Nanobody variants against the Luteibacter Trp operon repressor

The target is the Trp operon repressor from Luteibacter: MKRRSLDPETPSDSAETSLCEALLGLSSVEEMRAFLHDLCTPAEIEVMVDRWRVVPHLLEGRSYREIHERTAVSITTIGRVARYLNQGNGGYMAAAARRNLGGDA

The starting nanobody, numbered sequentially rather than by an antibody scheme, is: EVQLVESGGGLVKPGGSLRLSCAASGFNLRIPYMAWFRQAPGKEREFVSKISYDGSIDYADSVKGRFTISRDNAKNSLYLQMNSLRAEDTAVYYCARRLIEPDGLSYIWGQGTLVTVSS

Backbone model:
């Protein structure tokens, strides 16, 4: 007998979906930090932290230059984050809203 | 580039209703921060209502309970249902989107649609 499936269109988990589900299953900052440090190199963590930390500055309306001076994050990185806040997938904004960042009316 | 086109304005009697639409165009899968503003003759543009990416909604006190903002992300459109209209609601109504720019926050504005409330 063939595999039970006469349905070659059987849905399969994407690897990306599986990773997202693993992240959602973590229950503390400590657990999340451990997972990210296992998953990522130190350089990858630094890039992610740099991208995230400029989000509240951008939402507060600070200029790219001021953000660069305050954070040392490159103008290129700041511009990338701004582009995704303006026209991205909504992930930064969803996270910022849940944490009450930016404070804009 | 994103463009905003309002429609649905017109002449209506006090107590009447209108529904405004704002079509956003351009390469954009979502509208993360949209608002309605209005400008009466001789006055500055004033906030009416907004809806943000997370679905939170705010209204100016002067319209709360009478106006309802909504959006349809599949159609890239924003709506303003206006009920119990008053003469004071007469204005050009603008759809607006917030944009983050190198020098800070700005808005992209539509051209506006005129609402006149008069007997």
């Amino acid at each position: 007998m063939k595999r039970r499936s006469l349905d070659p269109e059987t849905p399969s988990d994407s690897a990306e979906t599986s990773l997202c589900e693993a992240l959602l299953g973590l229950s503390s900052v400590e657990e999340m930090r451990a997972f990210l440090h296992d998953l990522c190199t130190p350089a990858e963590i630094e890039v992610m932290v740099d991208r995230w930390r400029v989000v509240p500055h951008l939402l507060e309306g600070r200029s790219y230059r001021e953000i660069h001076e305050r954070t040392a994050v490159s103008i290129t990185t700041i511009g990338r984050v701004a582009r995704y806040l303006n026209q991205g997938n909504g992930g930064y904004m969803a996270a910022a809203a849940r944490r009450n960042l930016g404070g804009d009316a | 580039e994103v463009q905003l086109v309002e429609s649905g304005g017109g002449l209506v009697k006090p107590g009447g209703s209108l529904r405004l639409s704002c079509a956003a165009s351009g390469f954009n899968l979502r509208i993360p921060y949209m608002a309605w503003f209005r400008q009466a003759p001789g006055k500055e543009r004033e906030f009416v209502s907004k809806i943000s990416y997370d679905g939170s909604i705010d209204y100016a006190d002067s319209v709360k309970g009478r106006f309802t903002i909504s959006r349809d992300n599949a159609k890239n459109s924003l709506y303003l249902q206006m009920n119990s209209l008053r003469a004071e609601d007469t204005a050009v109504y603008y759809c607006a989107r917030r944009l983050i720019e190198p020098d800070g926050l700005s808005y992209i504005w539509g051209q506006g649609t005129l609402v006149t409330v008069s007997s």

All structures here, and all verdicts on whether binding strengthens, weakens or holds, are computed rather than measured.

Trial 1. The binder bearing Y33T and Y53P is predicted to engage the target about as tightly as the starting design does. In CDR1, Y33 only grazes target D104 and A105, and threonine makes no lasting contact. In CDR2, proline rests against target M93 as Y53 did, which suggests that either ring can cover this nonpolar side chain. Neither mutation is kept.

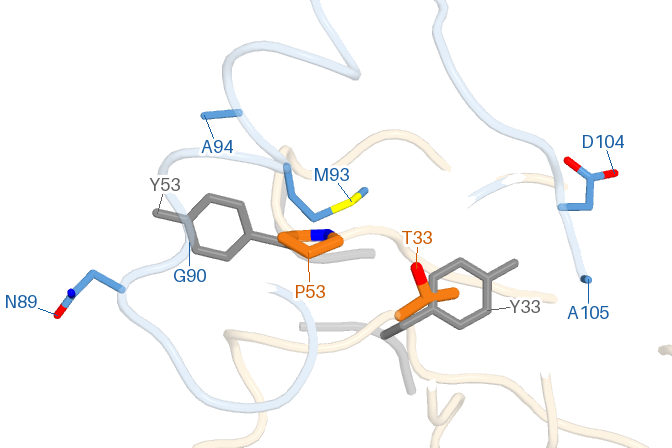
Y53P and Y33T, with old side chains gray, new ones orange, and target residues including M93, D104 and A105 blue. Here and below, any dashes link polar atoms that lie close in one sampled model; a bond that most other predictions lack is treated as absent in the text.

Trial 2. What R98G and G104L produce together in CDR3 is far weaker predicted binding. Beforehand, R98 forms a salt bridge with target D104, and binder G104 brushes target G61, R62 and S63. The variant cannot be placed reliably on the target. The lost charge or a changed loop shape could be responsible, since glycine permits backbone angles that other residues resist. The starting design stands.

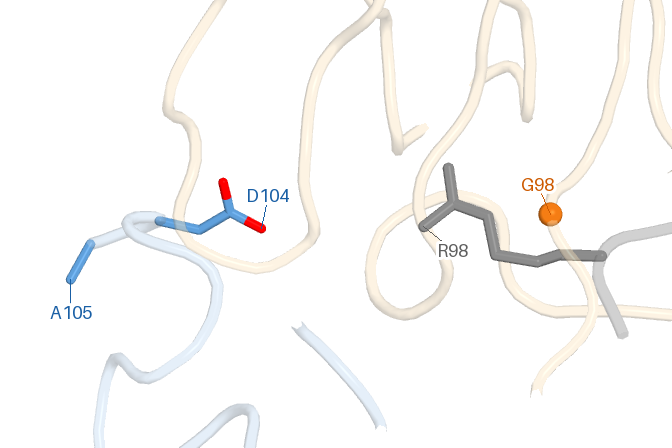
R98G with target D104 and A105.

Trial 3. The R30K and L105V changes seem to do almost nothing to predicted binding. In CDR1, R30 lies against target N89 and G90 and hydrogen-bonds to the N89 backbone, whereas lysine hardly reaches N89. In CDR3, L105 sits on target G61, while the shorter valine only skims L58 and G61. Elsewhere, binder I100 stops packing against target N86, and binder K50 gains a salt bridge to target D104 that may offset the losses. Both mutations are dropped.

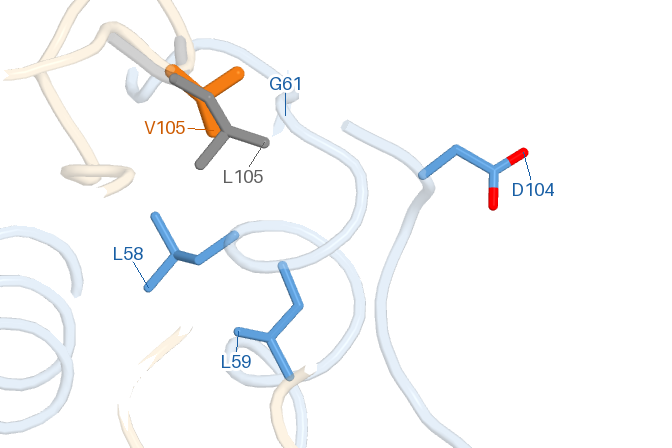
L105V with target L58, L59 and G61.

Trial 4. When you put E101W and D103H into the binder, predicted affinity falls sharply. The original CDR3 residues make only glancing contact, E101 with target Y64 and D103 with target S63, and the variant has no dependable binding position. Such light contacts do not explain so large a loss, and the two mutations cannot be judged apart. Neither is retained.

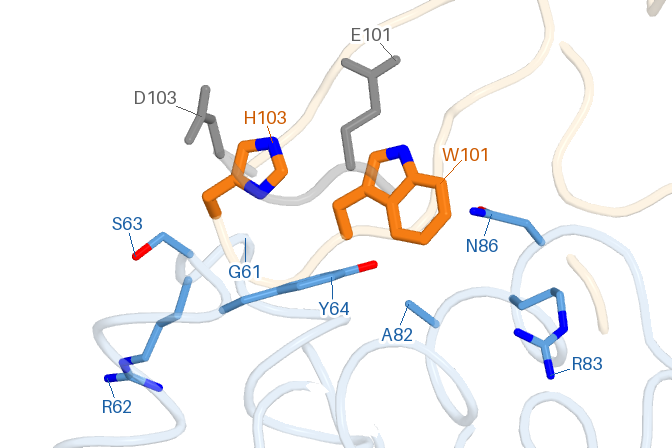
E101W and D103H laid onto the earlier design's pose, with target residues including S63 and Y64.

Trial 5. The binder bearing R98Y is expected to hold the target about as tightly as the starting design does. The salt bridge from CDR3 to target D104 disappears, tyrosine finds no consistent partner, and the binder shifts on the target. That salt bridge therefore looks dispensable, and its loss alone is unlikely to explain trial 2. The starting design remains the best design so far.

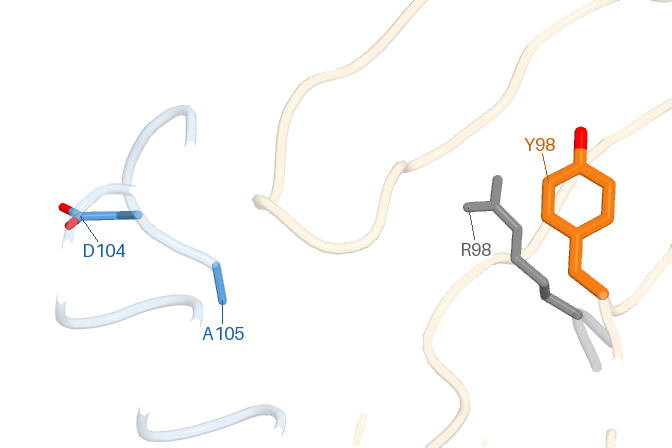
R98Y with target D104 and A105.

Trial 6. Combining Y53S with R98Y produces weaker computed binding. Y53 had covered target M93 and R98 had paired with target D104, but how this variant sits is uncertain. Since R98Y alone is tolerated, suspicion falls on the serine or on the combination. Small, polar serine plausibly lacks the nonpolar surface that both tyrosine and proline offer M93. The pair is discarded.

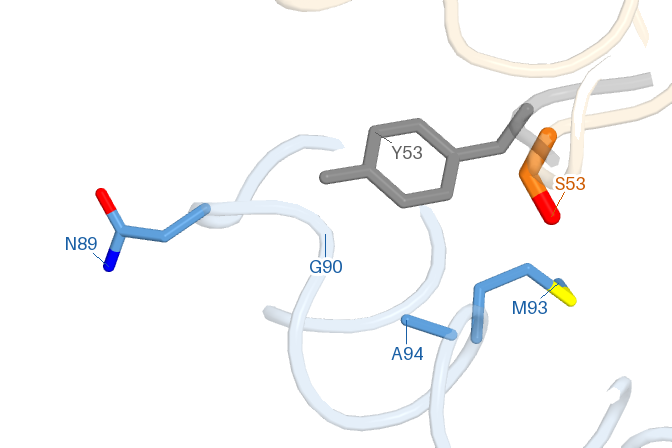
Y53S laid onto the earlier design's pose, with target N89, G90, M93 and A94.

Trial 7. The P32R change seems to make little difference to predicted binding. In CDR1, P32 lightly touches target N86, and the longer arginine skims L85 through G88 and M93 without settling on any. Binder I31 gains packing with target M93 and binder K50 a salt bridge with target D104, while binder I100 loses its packing with N86. These shifts may roughly cancel, and the mutation is not kept.

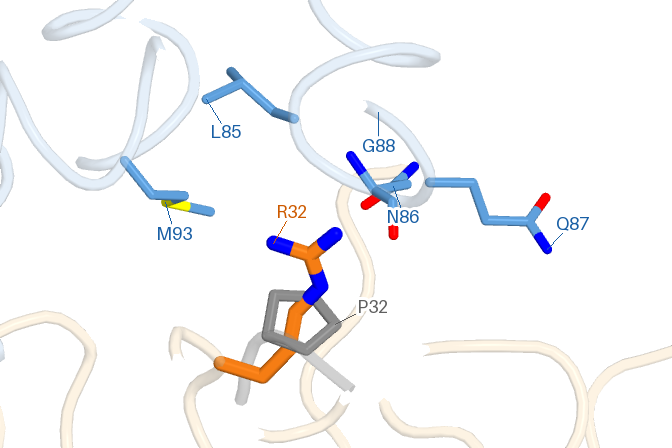
P32R with target L85 through G88 and M93.

Trial 8. When you put I31W into the binder, predicted affinity rises. This CDR1 isoleucine has no persistent contact, but tryptophan lies against target G90 and the helical residues M93 and A94. Its broad ring probably suits a patch where glycine and alanine leave room beside a flexible, nonpolar methionine. Binder Y53 also gains packing with target A97, while binder I100 loses that with target N86. This variant becomes the best design so far.

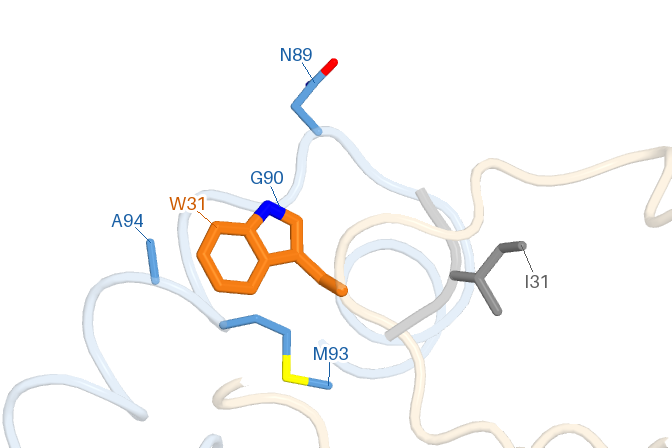
I31W, with the old binder laid onto the new pose, and target N89, G90, M93 and A94.

Trial 9. The binder bearing D54S and D103N is predicted to engage the target more tightly than the best design so far does. Position 54 in CDR2 rests on target A97 before and after, and position 103 in CDR3 still just brushes target S63, so the contacts do not explain the gain. Each mutation removes a negative charge, which might ease repulsion from acidic target residues such as D104, but neither can be credited alone. Both are carried forward with I31W.

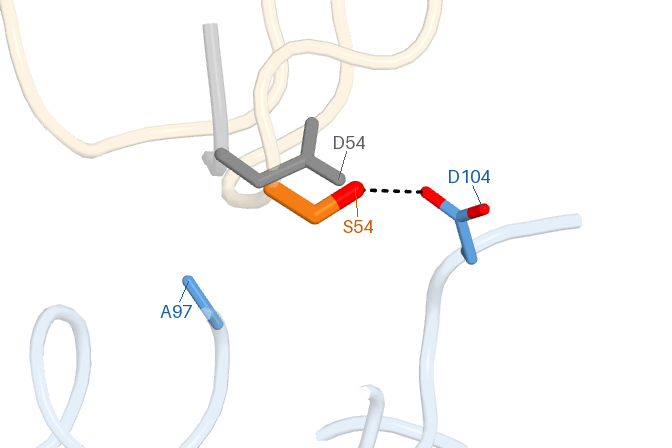
D54S with target A97 and D104.

Trial 10. What S52D and P102L produce is weaker modelled binding. In CDR2, S52 grazes target D104, whereas aspartate keeps no regular contact, perhaps because like charges repel. In CDR3, leucine preserves both the packing of P102 against target Y64 and their backbone-to-backbone hydrogen bond, although it gives up proline's rigidity. Either mutation could carry the cost, and both are set aside.

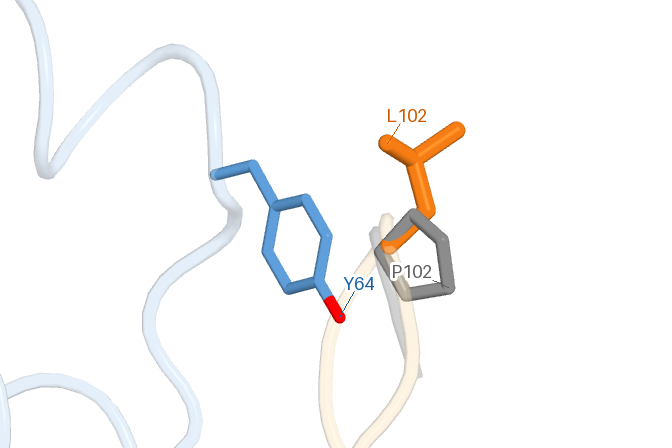
P102L with target Y64.

Trial 11. The R98M change seems to hurt predicted binding. In the best design so far, R98 no longer has its salt bridge and only skims target A105, as methionine also does. The contacts thus offer no explanation. Tyrosine is tolerated here in the starting design, so the effect may depend on the replacement or on the surrounding mutations. R98 stays.

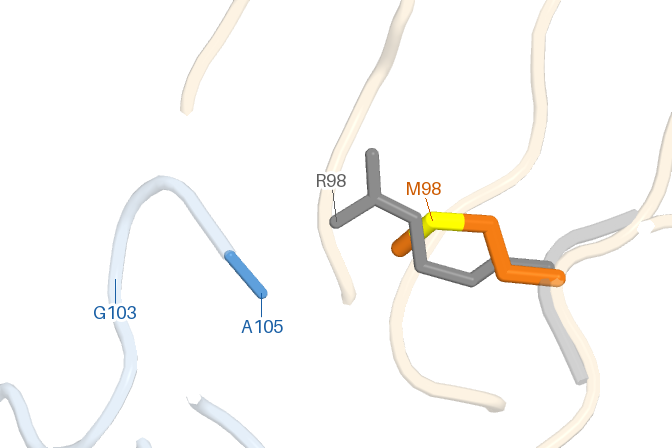
R98M with target G103 and A105.

Trial 12. When you put P32H and L99Y into the binder, computed affinity rises. P32 has no stable contact at this stage, whereas histidine settles against target N86. In CDR3, tyrosine packs against N86 just as L99 did. A flat, polar imidazole is a plausible partner for the asparagine amide, though this trial cannot divide the credit. Both mutations join the best design so far.

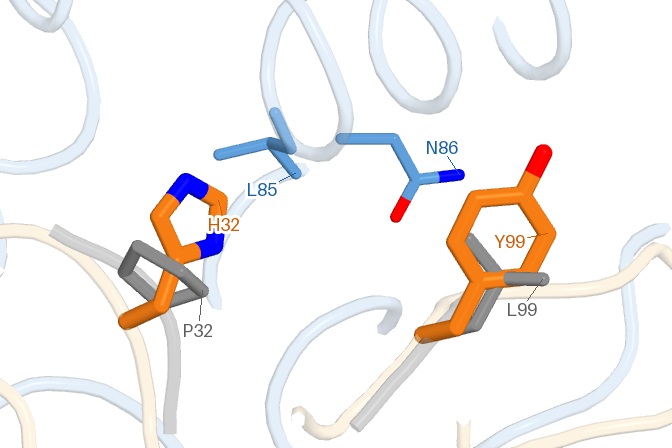
L99Y and P32H with target L85 and N86.

Trial 13. The binder bearing W31L and H32F is predicted to engage the target less tightly than the best design so far does. Leucine keeps contact with target G90 but gives up M93 and A94, while phenylalanine still meets target N86. Around target D104, hydrogen bonds from binder K50, S52 and S54 give way to a K50 salt bridge and an S56 hydrogen bond. A cost from shrinking position 31 would agree with trial 8, but H32F may contribute. Neither is kept.

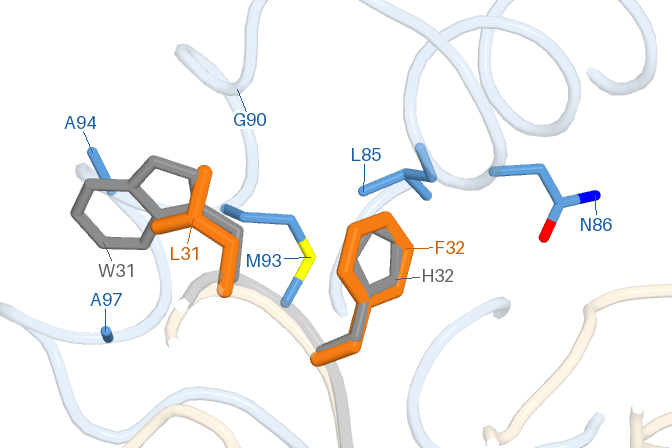
W31L and H32F with target residues including N86, G90, M93 and A94.

Trial 14. H32Y on its own produces weaker predicted binding. Tyrosine trades histidine's packing against target N86 for contact with M93 and a hydrogen bond to the L85 backbone. Binder W31 loses its packing with target G90, and K50 and S54 lose hydrogen bonds to target D104, although binder Y33, K50 and Y53 form new interactions along target G103 to A105. The larger ring may disturb its neighbours' fit, so a new hydrogen bond need not mean a gain. H32 stays.

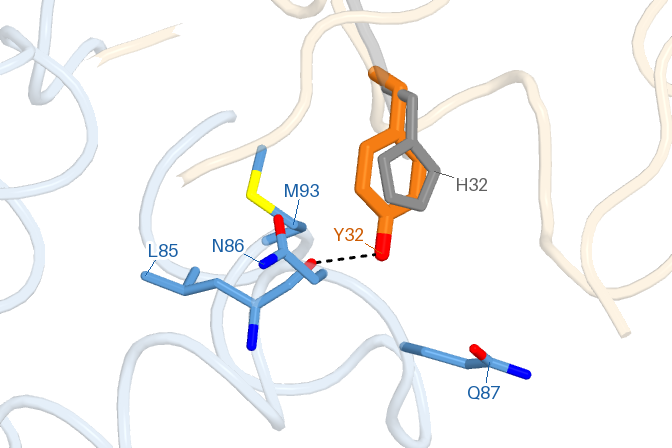
H32Y with target L85, N86, Q87 and M93.

Trial 15. The R97G change seems to hurt computed binding. This CDR3 arginine hydrogen-bonds to the backbone of target N86, and glycine has no side chain with which to do so. Binder K50 also loses its bond to the target D104 backbone. New hydrogen bonds from binder Y53 to the target G103 backbone and from binder Y99 to target Q87 apparently do not compensate. The missing anchor or a looser loop could explain the loss, and R97 is retained.

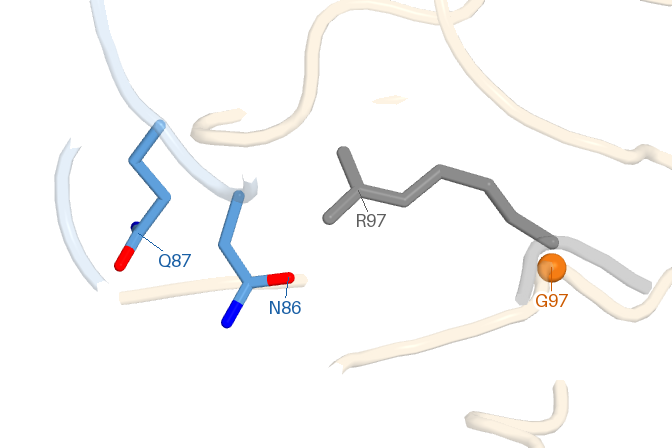
R97G with target N86 and Q87.

Trial 16. When you put Y53P and Y99L into the binder, predicted affinity roughly holds. Proline gives up the contact of Y53 with target A97 and its hydrogen bond to the target L101 backbone, but still covers M93, now joined by binder Y33. Leucine rests on target N86 as Y99 did. Binder K50, S52 and S54 lose their hydrogen bonds to target D104, which suggests that these bonds are not essential. The best design so far is unchanged.

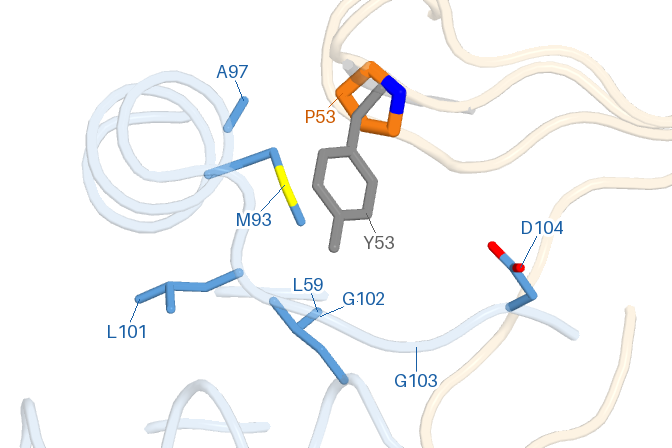
Y53P with target residues including M93, A97, L101 and D104.

Trial 17. The binder bearing Y99I is expected to engage the target about as tightly as the best design so far does. Tyrosine packs against target N86, whereas isoleucine only grazes it. Position 99 seems not to need an aromatic ring, which points to P32H as the likelier source of the gain in trial 12, although P32H is never tested alone. Y99 stays.

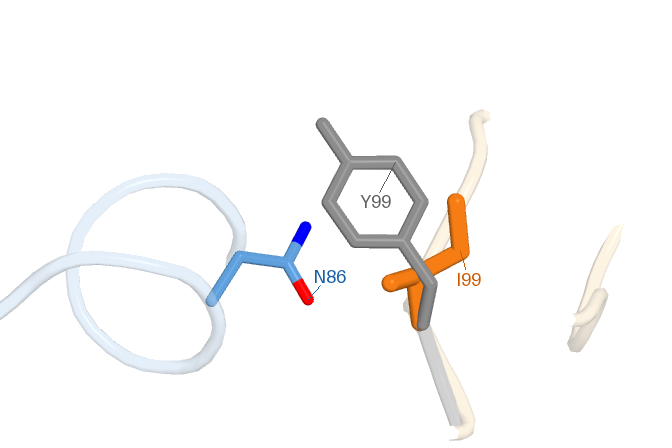
Y99I with target N86.

Trial 18. What S56N produces is essentially unaltered predicted binding. In CDR2, S56 scarcely reaches target D104, while the longer asparagine both packs against it and forms a hydrogen bond. A polar contact near the end of the target chain may do little more than replace bonds to water. The mutation is not adopted.

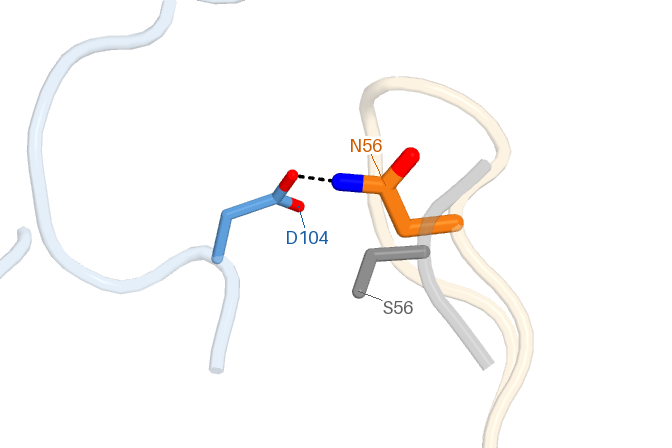
S56N with target D104.

The best design overall comes from trial 12 and carries I31W, P32H, D54S, L99Y and D103N. It is predicted to bind far better than the starting design, and its interface is modelled with moderate confidence.

Its sequence is: EVQLVESGGGLVKPGGSLRLSCAASGFNLRWHYMAWFRQAPGKEREFVSKISYSGSIDYADSVKGRFTISRDNAKNSLYLQMNSLRAEDTAVYYCARRYIEPNGLSYIWGQGTLVTVSS

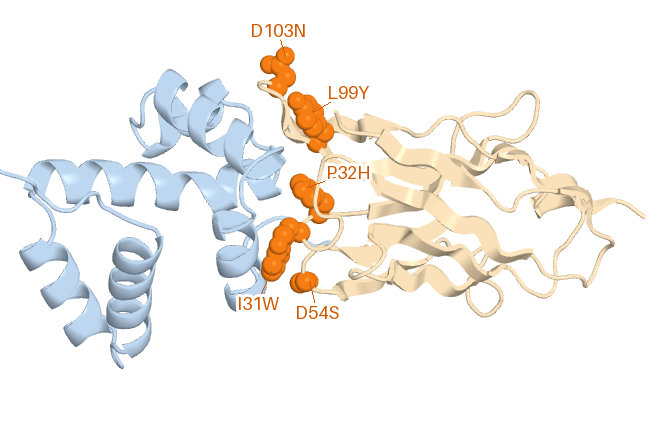
The whole final complex, with the target pale blue, the binder pale orange, and side chains that differ from the start as orange spheres.

The predictions favor a binder that covers the target's G90, M93, A94 and A97 patch with nonpolar surface. Tryptophan at binder position 31 is the clearest case, as the only mutation that helps when tried alone. Position 53 appears to need a side chain that can rest on target M93, and either tyrosine or proline serves.

Around target N86, the predictions favor histidine at binder position 32 over larger rings, and arginine at 97 to reach the target backbone. Position 99 accepts tyrosine, leucine or isoleucine. CDR3 also places I100 against target L58 and L85, P102 against Y64 and L105 against G61, with backbone hydrogen bonds from I100 to N86 and from P102 to Y64. These nonpolar residues look worth preserving, though none is tested alone.

Position 98 is best left as arginine, which hydrogen-bonds to the target G103 backbone in the final model, and neutral serine and asparagine at 54 and 103 are favored as a pair over aspartates. Extra hydrogen bonds to target D104 offer little predicted return. The changes to avoid are H32Y, R97G and R98M, the pairs W31L with H32F, S52D with P102L and Y53S with R98Y, and above all the CDR3 pairs R98G with G104L and E101W with D103H.